Biochemist: The target is small ribosomal subunit protein bS6 from Zetaproteobacteria: MYYETIFIVNPDISQENTENIINEFVAKVEKAGGRIVKREYWGVRPLAYSIAKRKRGHYVLLVTDGEPEALRALERAISLEERVIRSLTVKLDELSDAPSPLMRRKSSASEETAQEADGEAAA

The starting minibinder is: NLYYKNGSLAARMEIDGITVEFKLDKGKIFLILVKGDYLMEVEKEVNVSITDLKKIREIIDEVVEEFKEYISQ

Predicted structure:
């Protein structure tokens, strides 16, 4: 059974630490007998004007396949991780092999964040 | 398709080329809308039952119109 979870990580967290958080979530899903069938990092993205009150965040998409216990493991891990500020899980009837729309324009948002980090490091 | 869990409802749909994902839980609806490079996150307090799909769809349609205005600017 396929479930798609989008979660948002605090923008003050580095991309490296965001990936560590993702790796921990993946490990918990796999330990609970699930599989990660899609993993996308959408980068640090500005929110649309003010409705959600959040300015930015690291947007991550995971698609899991497994029994409900695997999804519950992911949801528990997310709920315990204070650096995840928001999450949303939906059920998928079909898995698309195509990348999500935000991945089509490869790297424009992600490179913006990476360029800022690289610029600071070079200074 | 609809996902009911612990008194909440979540689903993914496409409306006018916009991918809409939402969760309605305890009187709050949280939505993520995506089209191309545009993403909009919305959270609203709503007075609607998770079983009232018509009213839920009306709320989603209103947010979709807001998103269309956002991306057309």
């Amino acid at each position: 059974m396929y479930y798609e979870t989008i979660f948002i990580v605090n923008p003050d967290i580095s991309q490296e630490n965001t990936e560590n958080i993702i790796n921990e979530f993946v490990a918990k899903v796999e330990k609970a007998g699930g599989r990660i069938v899609k993993r996308e990092y959408w980068g640090v993205r500005p929110l649309a004007y003010s409705i959600a009150k959040r300015k930015r965040g690291h947007y991550v998409l995971l698609v899991t396949d497994g029994e409900p216990e695997a999804l519950r493991a992911l949801e528990r891990a997310i709920s315990l991780e204070e650096r995840v500020i928001r999450s949303l899980t939906v059920k998928l009837d079909e898995l698309s092999d195509a990348p999500s729309p935000l991945m089509r324009r490869k790297s424009s948002a992600s490179e913006e964040t990476a360029q800022e980090a690289d610029g600071e490091a070079a200074a | 398709n609809l996902y009911y869990k612990n008194g909440s409802l979540a689903a993914r749909m496409e409306i006018d080329g916009i991918t809409v994902e939402f969760k309605l839980d305890k009187g709050k609806i949280f939505l993520i809308l995506v089209k191309g490079d545009y993403l909009m996150e919305v959270e609203k307090e709503v007075n609607v039952s998770i079983t009232d799909l018509k009213k839920i769809r009306e709320i989603i349609d209103e947010v979709v119109e807001e998103f269309k205005e956002y991306i057309s600017q």

Structural biologist: All structures and outcomes here are computed predictions, untested by experiment.

Biochemist: What does Lys26Arg do, in a binder loop with no lasting hold on the target?

Structural biologist: Predicted binding is essentially unchanged. Arginine finds no steady partner either, so the starting design remains the template.

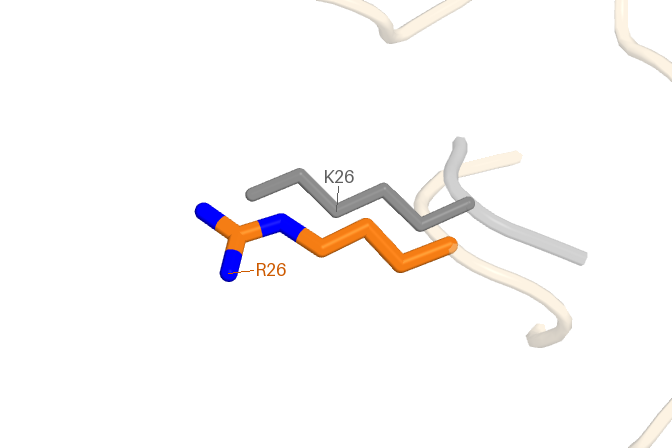
Lys26Arg has no target residue near enough to draw; close-ups show old side chains in gray, new ones in orange and target residues in blue. These views use one predicted model apiece and draw its polar contacts as dashes; the text goes by what most predictions agree on, which may be fewer bonds.

Biochemist: Next is Ala10Gly + Arg12Val + Gly36Lys + Asp37Phe. Binder Arg12 and Asp37 form salt bridges with target Glu4 and Arg105, while Ala10 and Gly36 only graze the surface.

Structural biologist: Predicted binding is far weaker, with no reliable placement of the binder. Removing those charge pairs may be responsible, but no mutation is isolated.

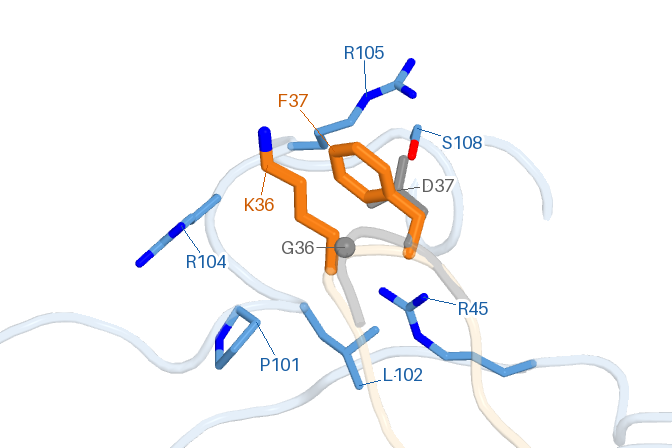
Asp37Phe and Gly36Lys, overlaid on the template's pose, near target Pro101, Leu102 and Arg105.

Biochemist: And Lys23Gly, where the strand 3 lysine rests against target Leu88?

Structural biologist: It makes little difference to predicted binding. Glycine hardly reaches that leucine, suggesting the contact is dispensable.

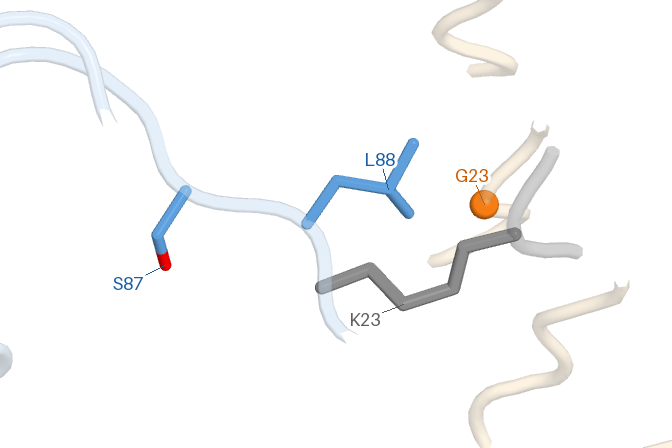
Lys23Gly beside target Ser87 and Leu88.

Biochemist: Binder Phe30, on strand 4, lies against target Arg86 and Leu88. How does Phe30Asn fare?

Structural biologist: Predicted binding is weaker. Asparagine only brushes those residues, and a small polar group probably covers the leucine poorly.

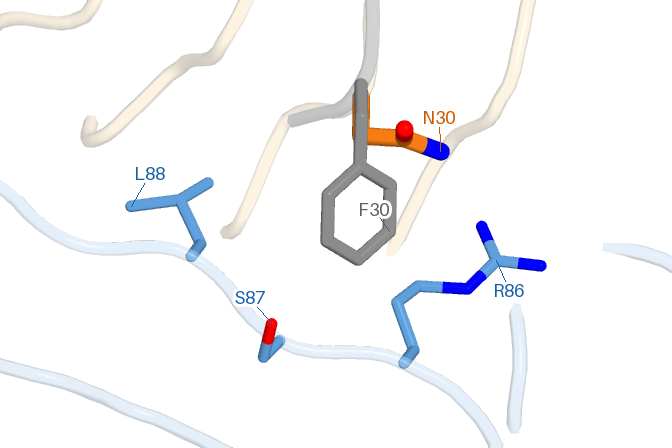
Phe30Asn with target Arg86, Ser87 and Leu88.

Biochemist: What about Ala10Ser, on strand 2, where alanine skims target Thr89 and Val90?

Structural biologist: This mutant has stronger predicted binding and becomes the template. Serine hydrogen-bonds to the backbone of target Thr89, apparently adding a polar anchor with little extra bulk.

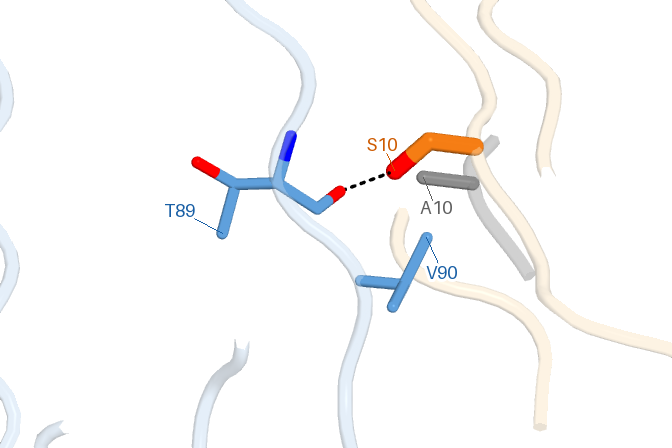
Ala10Ser next to target Thr89 and Val90.

Biochemist: Then Ser10Tyr replaces the serine bonded to that backbone.

Structural biologist: Predicted binding becomes much weaker, and the binder's position is uncertain. The ring is probably too large for this spot, so serine stays.

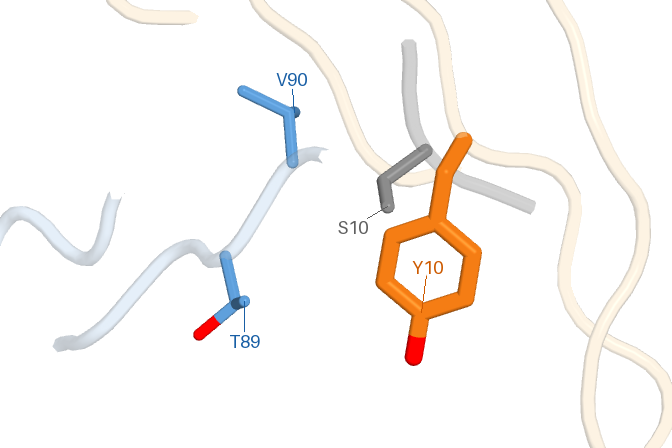
Ser10Tyr with target Thr89 and Val90.

Biochemist: On strand 5, binder Glu43 pairs with target Arg86. What happens with Glu43Lys?

Structural biologist: The prediction is weaker binding. Lysine scarcely meets the arginine, likely because an attraction has become a repulsion.

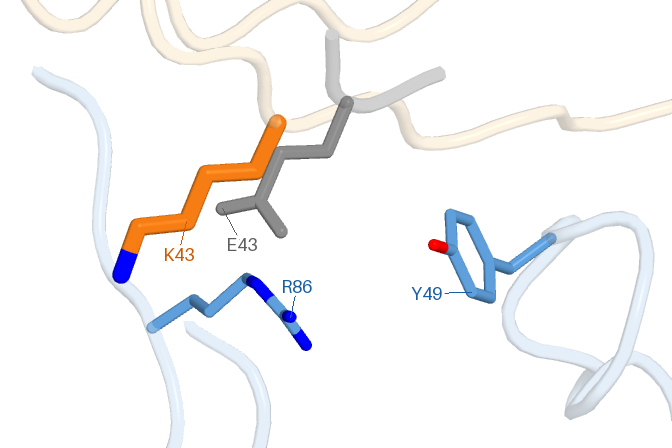
Glu43Lys near target Tyr49 and Arg86.

Biochemist: Now Tyr3Trp + Lys5Arg + Phe30Leu + Gly36Lys. On strand 1, binder Tyr3 touches the target's Tyr3 and Thr89, and Lys5 pairs with target Glu75. Binder Phe30 covers target Arg86 and Leu88, while Gly36 grazes target Pro101 and Leu102.

Structural biologist: Together they give stronger predicted binding, and all are carried forward. Tryptophan keeps the tyrosine's contacts and adds target Leu71, Val90 and Lys91. Binder Arg5 retains the salt bridge, Leu30 retains the packing, and Lys36 remains peripheral. The broader ring may help, but the credit cannot be divided.

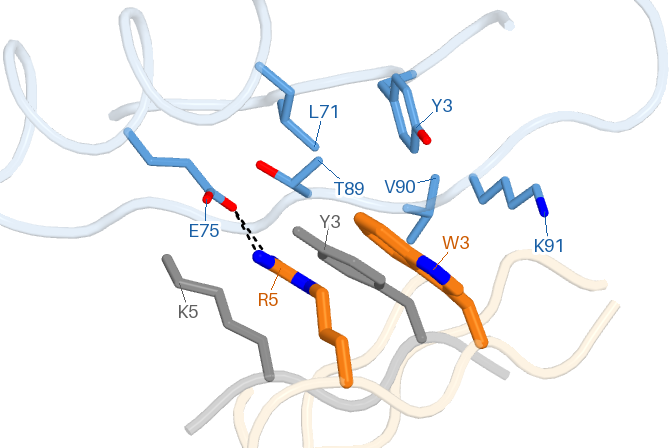
Tyr3Trp and Lys5Arg among target Tyr3, Leu71, Glu75, Thr89, Val90 and Lys91.

Biochemist: Binder Glu21, on strand 3, touches target Leu88 and Val90 and sits near the like-charged Glu4. What does Glu21Lys give?

Structural biologist: Predicted binding stays about level. Lysine forms a salt bridge with target Glu4 and lies against Ile6 and Leu88, but loses Val90. Reversing the charge seems insufficient by itself.

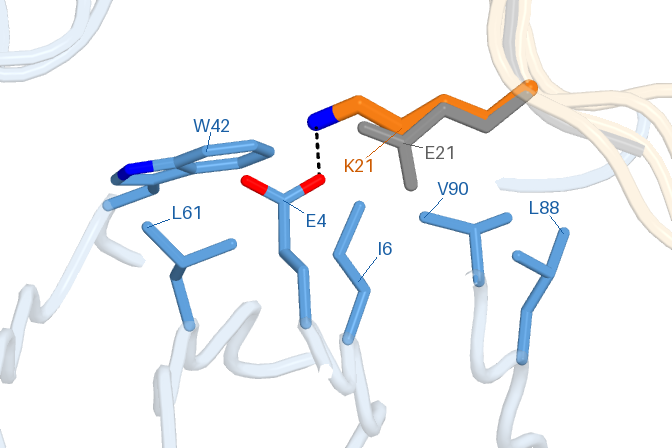
Glu21Lys with target Glu4, Ile6, Leu88 and Val90.

Biochemist: And Glu21Gln, replacing the same glutamate beside target Glu4?

Structural biologist: Again, predicted binding hardly moves. Glutamine hydrogen-bonds to target Glu4 and keeps Leu88 and Val90, so the original repulsion may cost little.

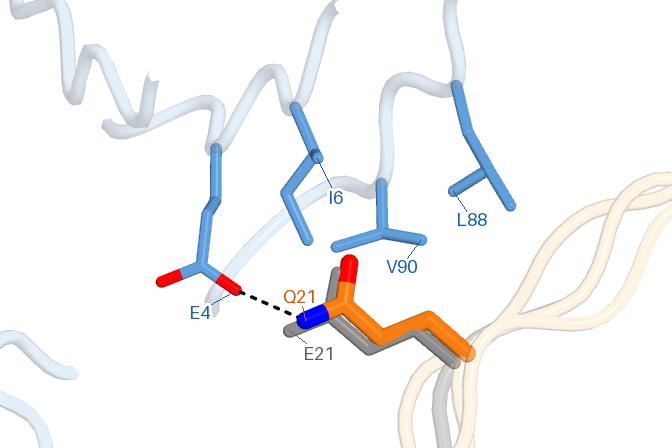
Glu21Gln near target Glu4, Ile6, Leu88 and Val90.

Biochemist: What about Glu21Arg at that site?

Structural biologist: Here predicted binding is stronger, giving a new template. Arginine pairs with target Glu4 and leans on Ile6 and Leu88. Elsewhere, binder Arg12, Val34 and Tyr70 gain contact with target Leu92, Trp42 and Tyr49, respectively. Lysine had the same partners at position 21, so arginine's flat guanidinium may fit better, though those contacts alone don't explain the difference.

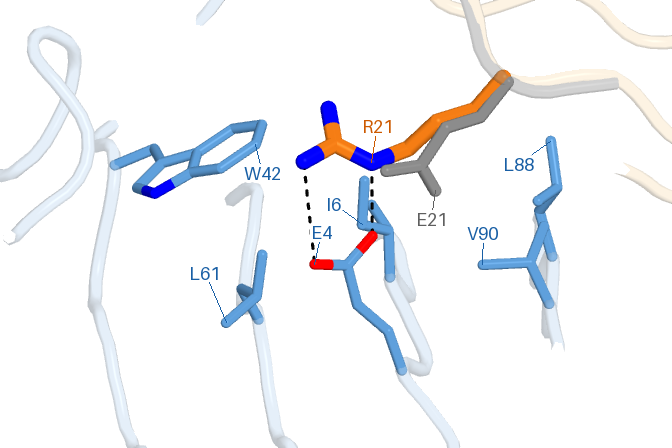
Glu21Arg with target Glu4, Ile6, Leu88 and Val90.

Biochemist: Binder Arg12, on strand 2, also pairs with target Glu4, and touches Val90 and Leu92. How does Arg12Lys compare?

Structural biologist: The two are about equal in predicted binding. Lysine loses target Leu92 but preserves the salt bridge and Val90 contact, which probably matter more. Arginine stays.

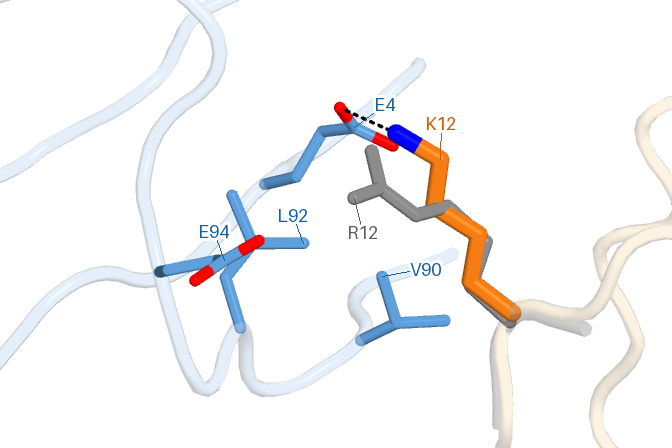
Arg12Lys beside target Glu4, Val90 and Leu92.

Biochemist: Next is Leu39Trp. This strand 5 leucine nestles among target Trp42, Arg45, Tyr59 and Leu102.

Structural biologist: Far weaker binding is predicted. Tryptophan reaches target Leu47 and Ala48 but gives up Trp42 and Leu102, and binder Val34 also loses Trp42. The ring seems too bulky for the leucine's niche.

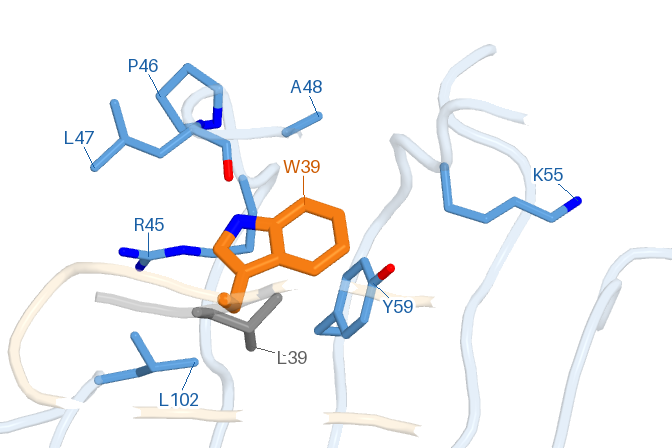
Leu39Trp among target Arg45, Leu47, Ala48, Tyr59 and Leu102.

Biochemist: And Glu41Ala? This strand 5 glutamate touches target Leu47, makes backbone hydrogen bonds with Ala48 and Tyr49, and forms a salt bridge with Arg86.

Structural biologist: Predicted binding is stronger, and this mutant becomes the template. Alanine gives up the salt bridge and Tyr49 bond, but fits against target Leu47 and Tyr59 and keeps a backbone bond to Ala48. Binder Glu43 now bonds to that backbone too, while still pairing with target Arg86. A small nonpolar group may let the strand settle against this greasy patch.

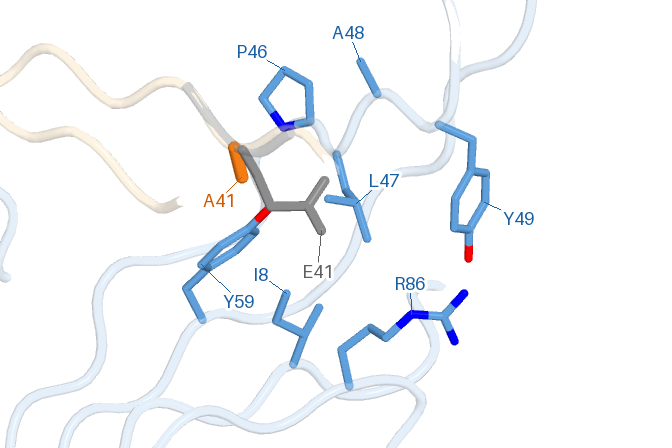
Glu41Ala with target Leu47, Ala48, Tyr49, Tyr59 and Arg86.

Biochemist: What does Glu43His do, given that the glutamate also touches target Tyr49?

Structural biologist: There is no appreciable change in predicted binding. Histidine loses target Tyr49 but keeps the Ala48 backbone bond and hydrogen-bonds to Arg86. A neutral partner apparently serves that arginine too. The template keeps glutamate.

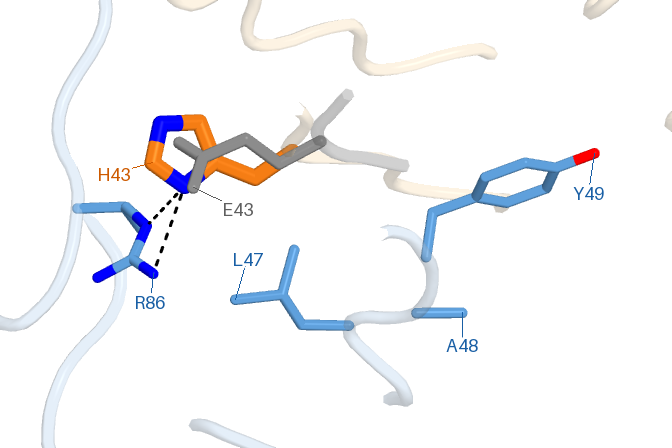
Glu43His near target Ala48, Tyr49 and Arg86.

Biochemist: Consider Asn1Leu + Ser10Asp + Ile32Leu + Lys36Leu. Binder Asn1 and Ser10 hydrogen-bond to target Asp93 and Thr89, Ile32 lies against target Ile6 and Leu88, and Lys36 skims target Pro101 and Leu102.

Structural biologist: Binding is predicted to be much weaker, and no dependable arrangement emerges. Aspartate may be a poor substitute for serine against the target backbone, but any of these mutations could contribute.

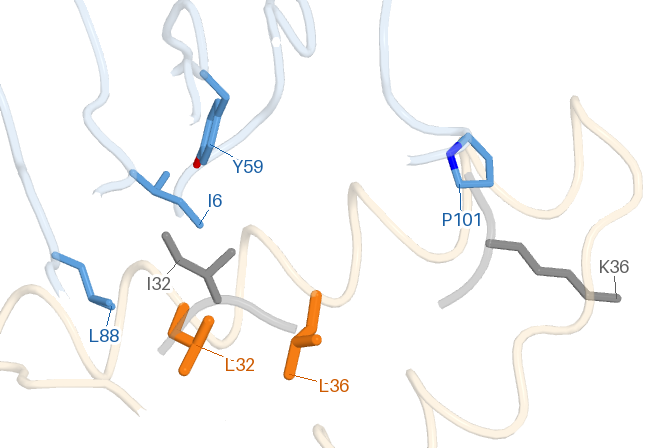
Ile32Leu and Lys36Leu, overlaid on the template's pose, with target Ile6, Tyr59, Leu88 and Pro101.

Biochemist: And Asn1Gly + Arg12Lys + Ser49Pro + Ile50Pro? Binder Asn1 bonds to target Asp93 and Arg12 pairs with target Glu4, while the binder's loop residues Ser49 and Ile50 make no steady contact.

Structural biologist: Predicted binding is much the same. Glycine bonds to target Asp93 through its backbone, lysine keeps the salt bridge, and the prolines stay clear of the interface, which probably explains the tolerance.

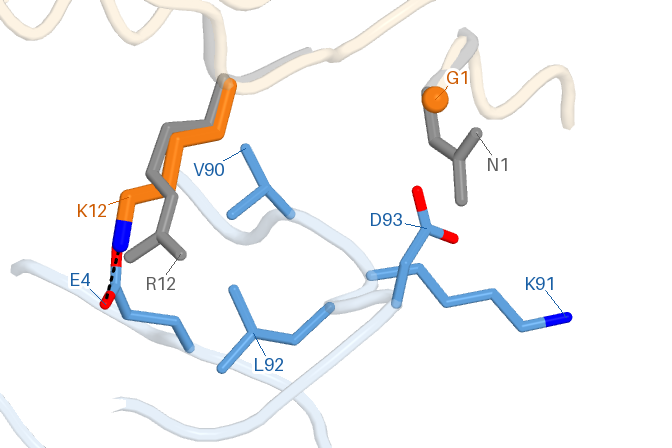
Arg12Lys and Asn1Gly near target Glu4, Val90, Leu92 and Asp93.

Biochemist: Which design comes out best overall?

Structural biologist: The one carrying Tyr3Trp + Lys5Arg + Ala10Ser + Glu21Arg + Phe30Leu + Gly36Lys + Glu41Ala. Its interface is confidently modelled, and its predicted binding is far stronger than the starting design's.

Its sequence is: NLWYRNGSLSARMEIDGITVRFKLDKGKILLILVKKDYLMAVEKEVNVSITDLKKIREIIDEVVEEFKEYISQ

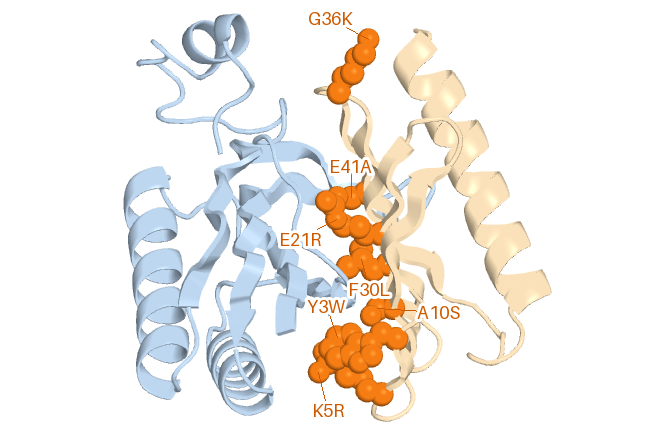
The final complex, with the target in pale blue, the binder in pale orange and side chains that differ from the start as orange spheres.

Biochemist: So what does this target want from a binder?

Structural biologist: The predictions favor nonpolar cover for target Ile6 and Leu88, supplied by binder Leu30, Ile32 and the stem of Arg21. Target Glu4 suits arginine at binder position 21 and either arginine or lysine at 12. Position 10 favors a small hydroxyl that reaches the backbone of target Thr89. Binder Trp3 spreads over the target surface around Leu71 and Val90, and Arg5 pairs with target Glu75, though their benefit is seen only within a group of mutations.

Along binder strand 5, the predictions favor leucine at 39 against target Trp42 and Tyr59, alanine at 41 against target Leu47, and glutamate or histidine at 43 facing target Arg86. They argue against large rings at binder positions 10 and 39, a small polar residue at 30, and a positive charge at 43.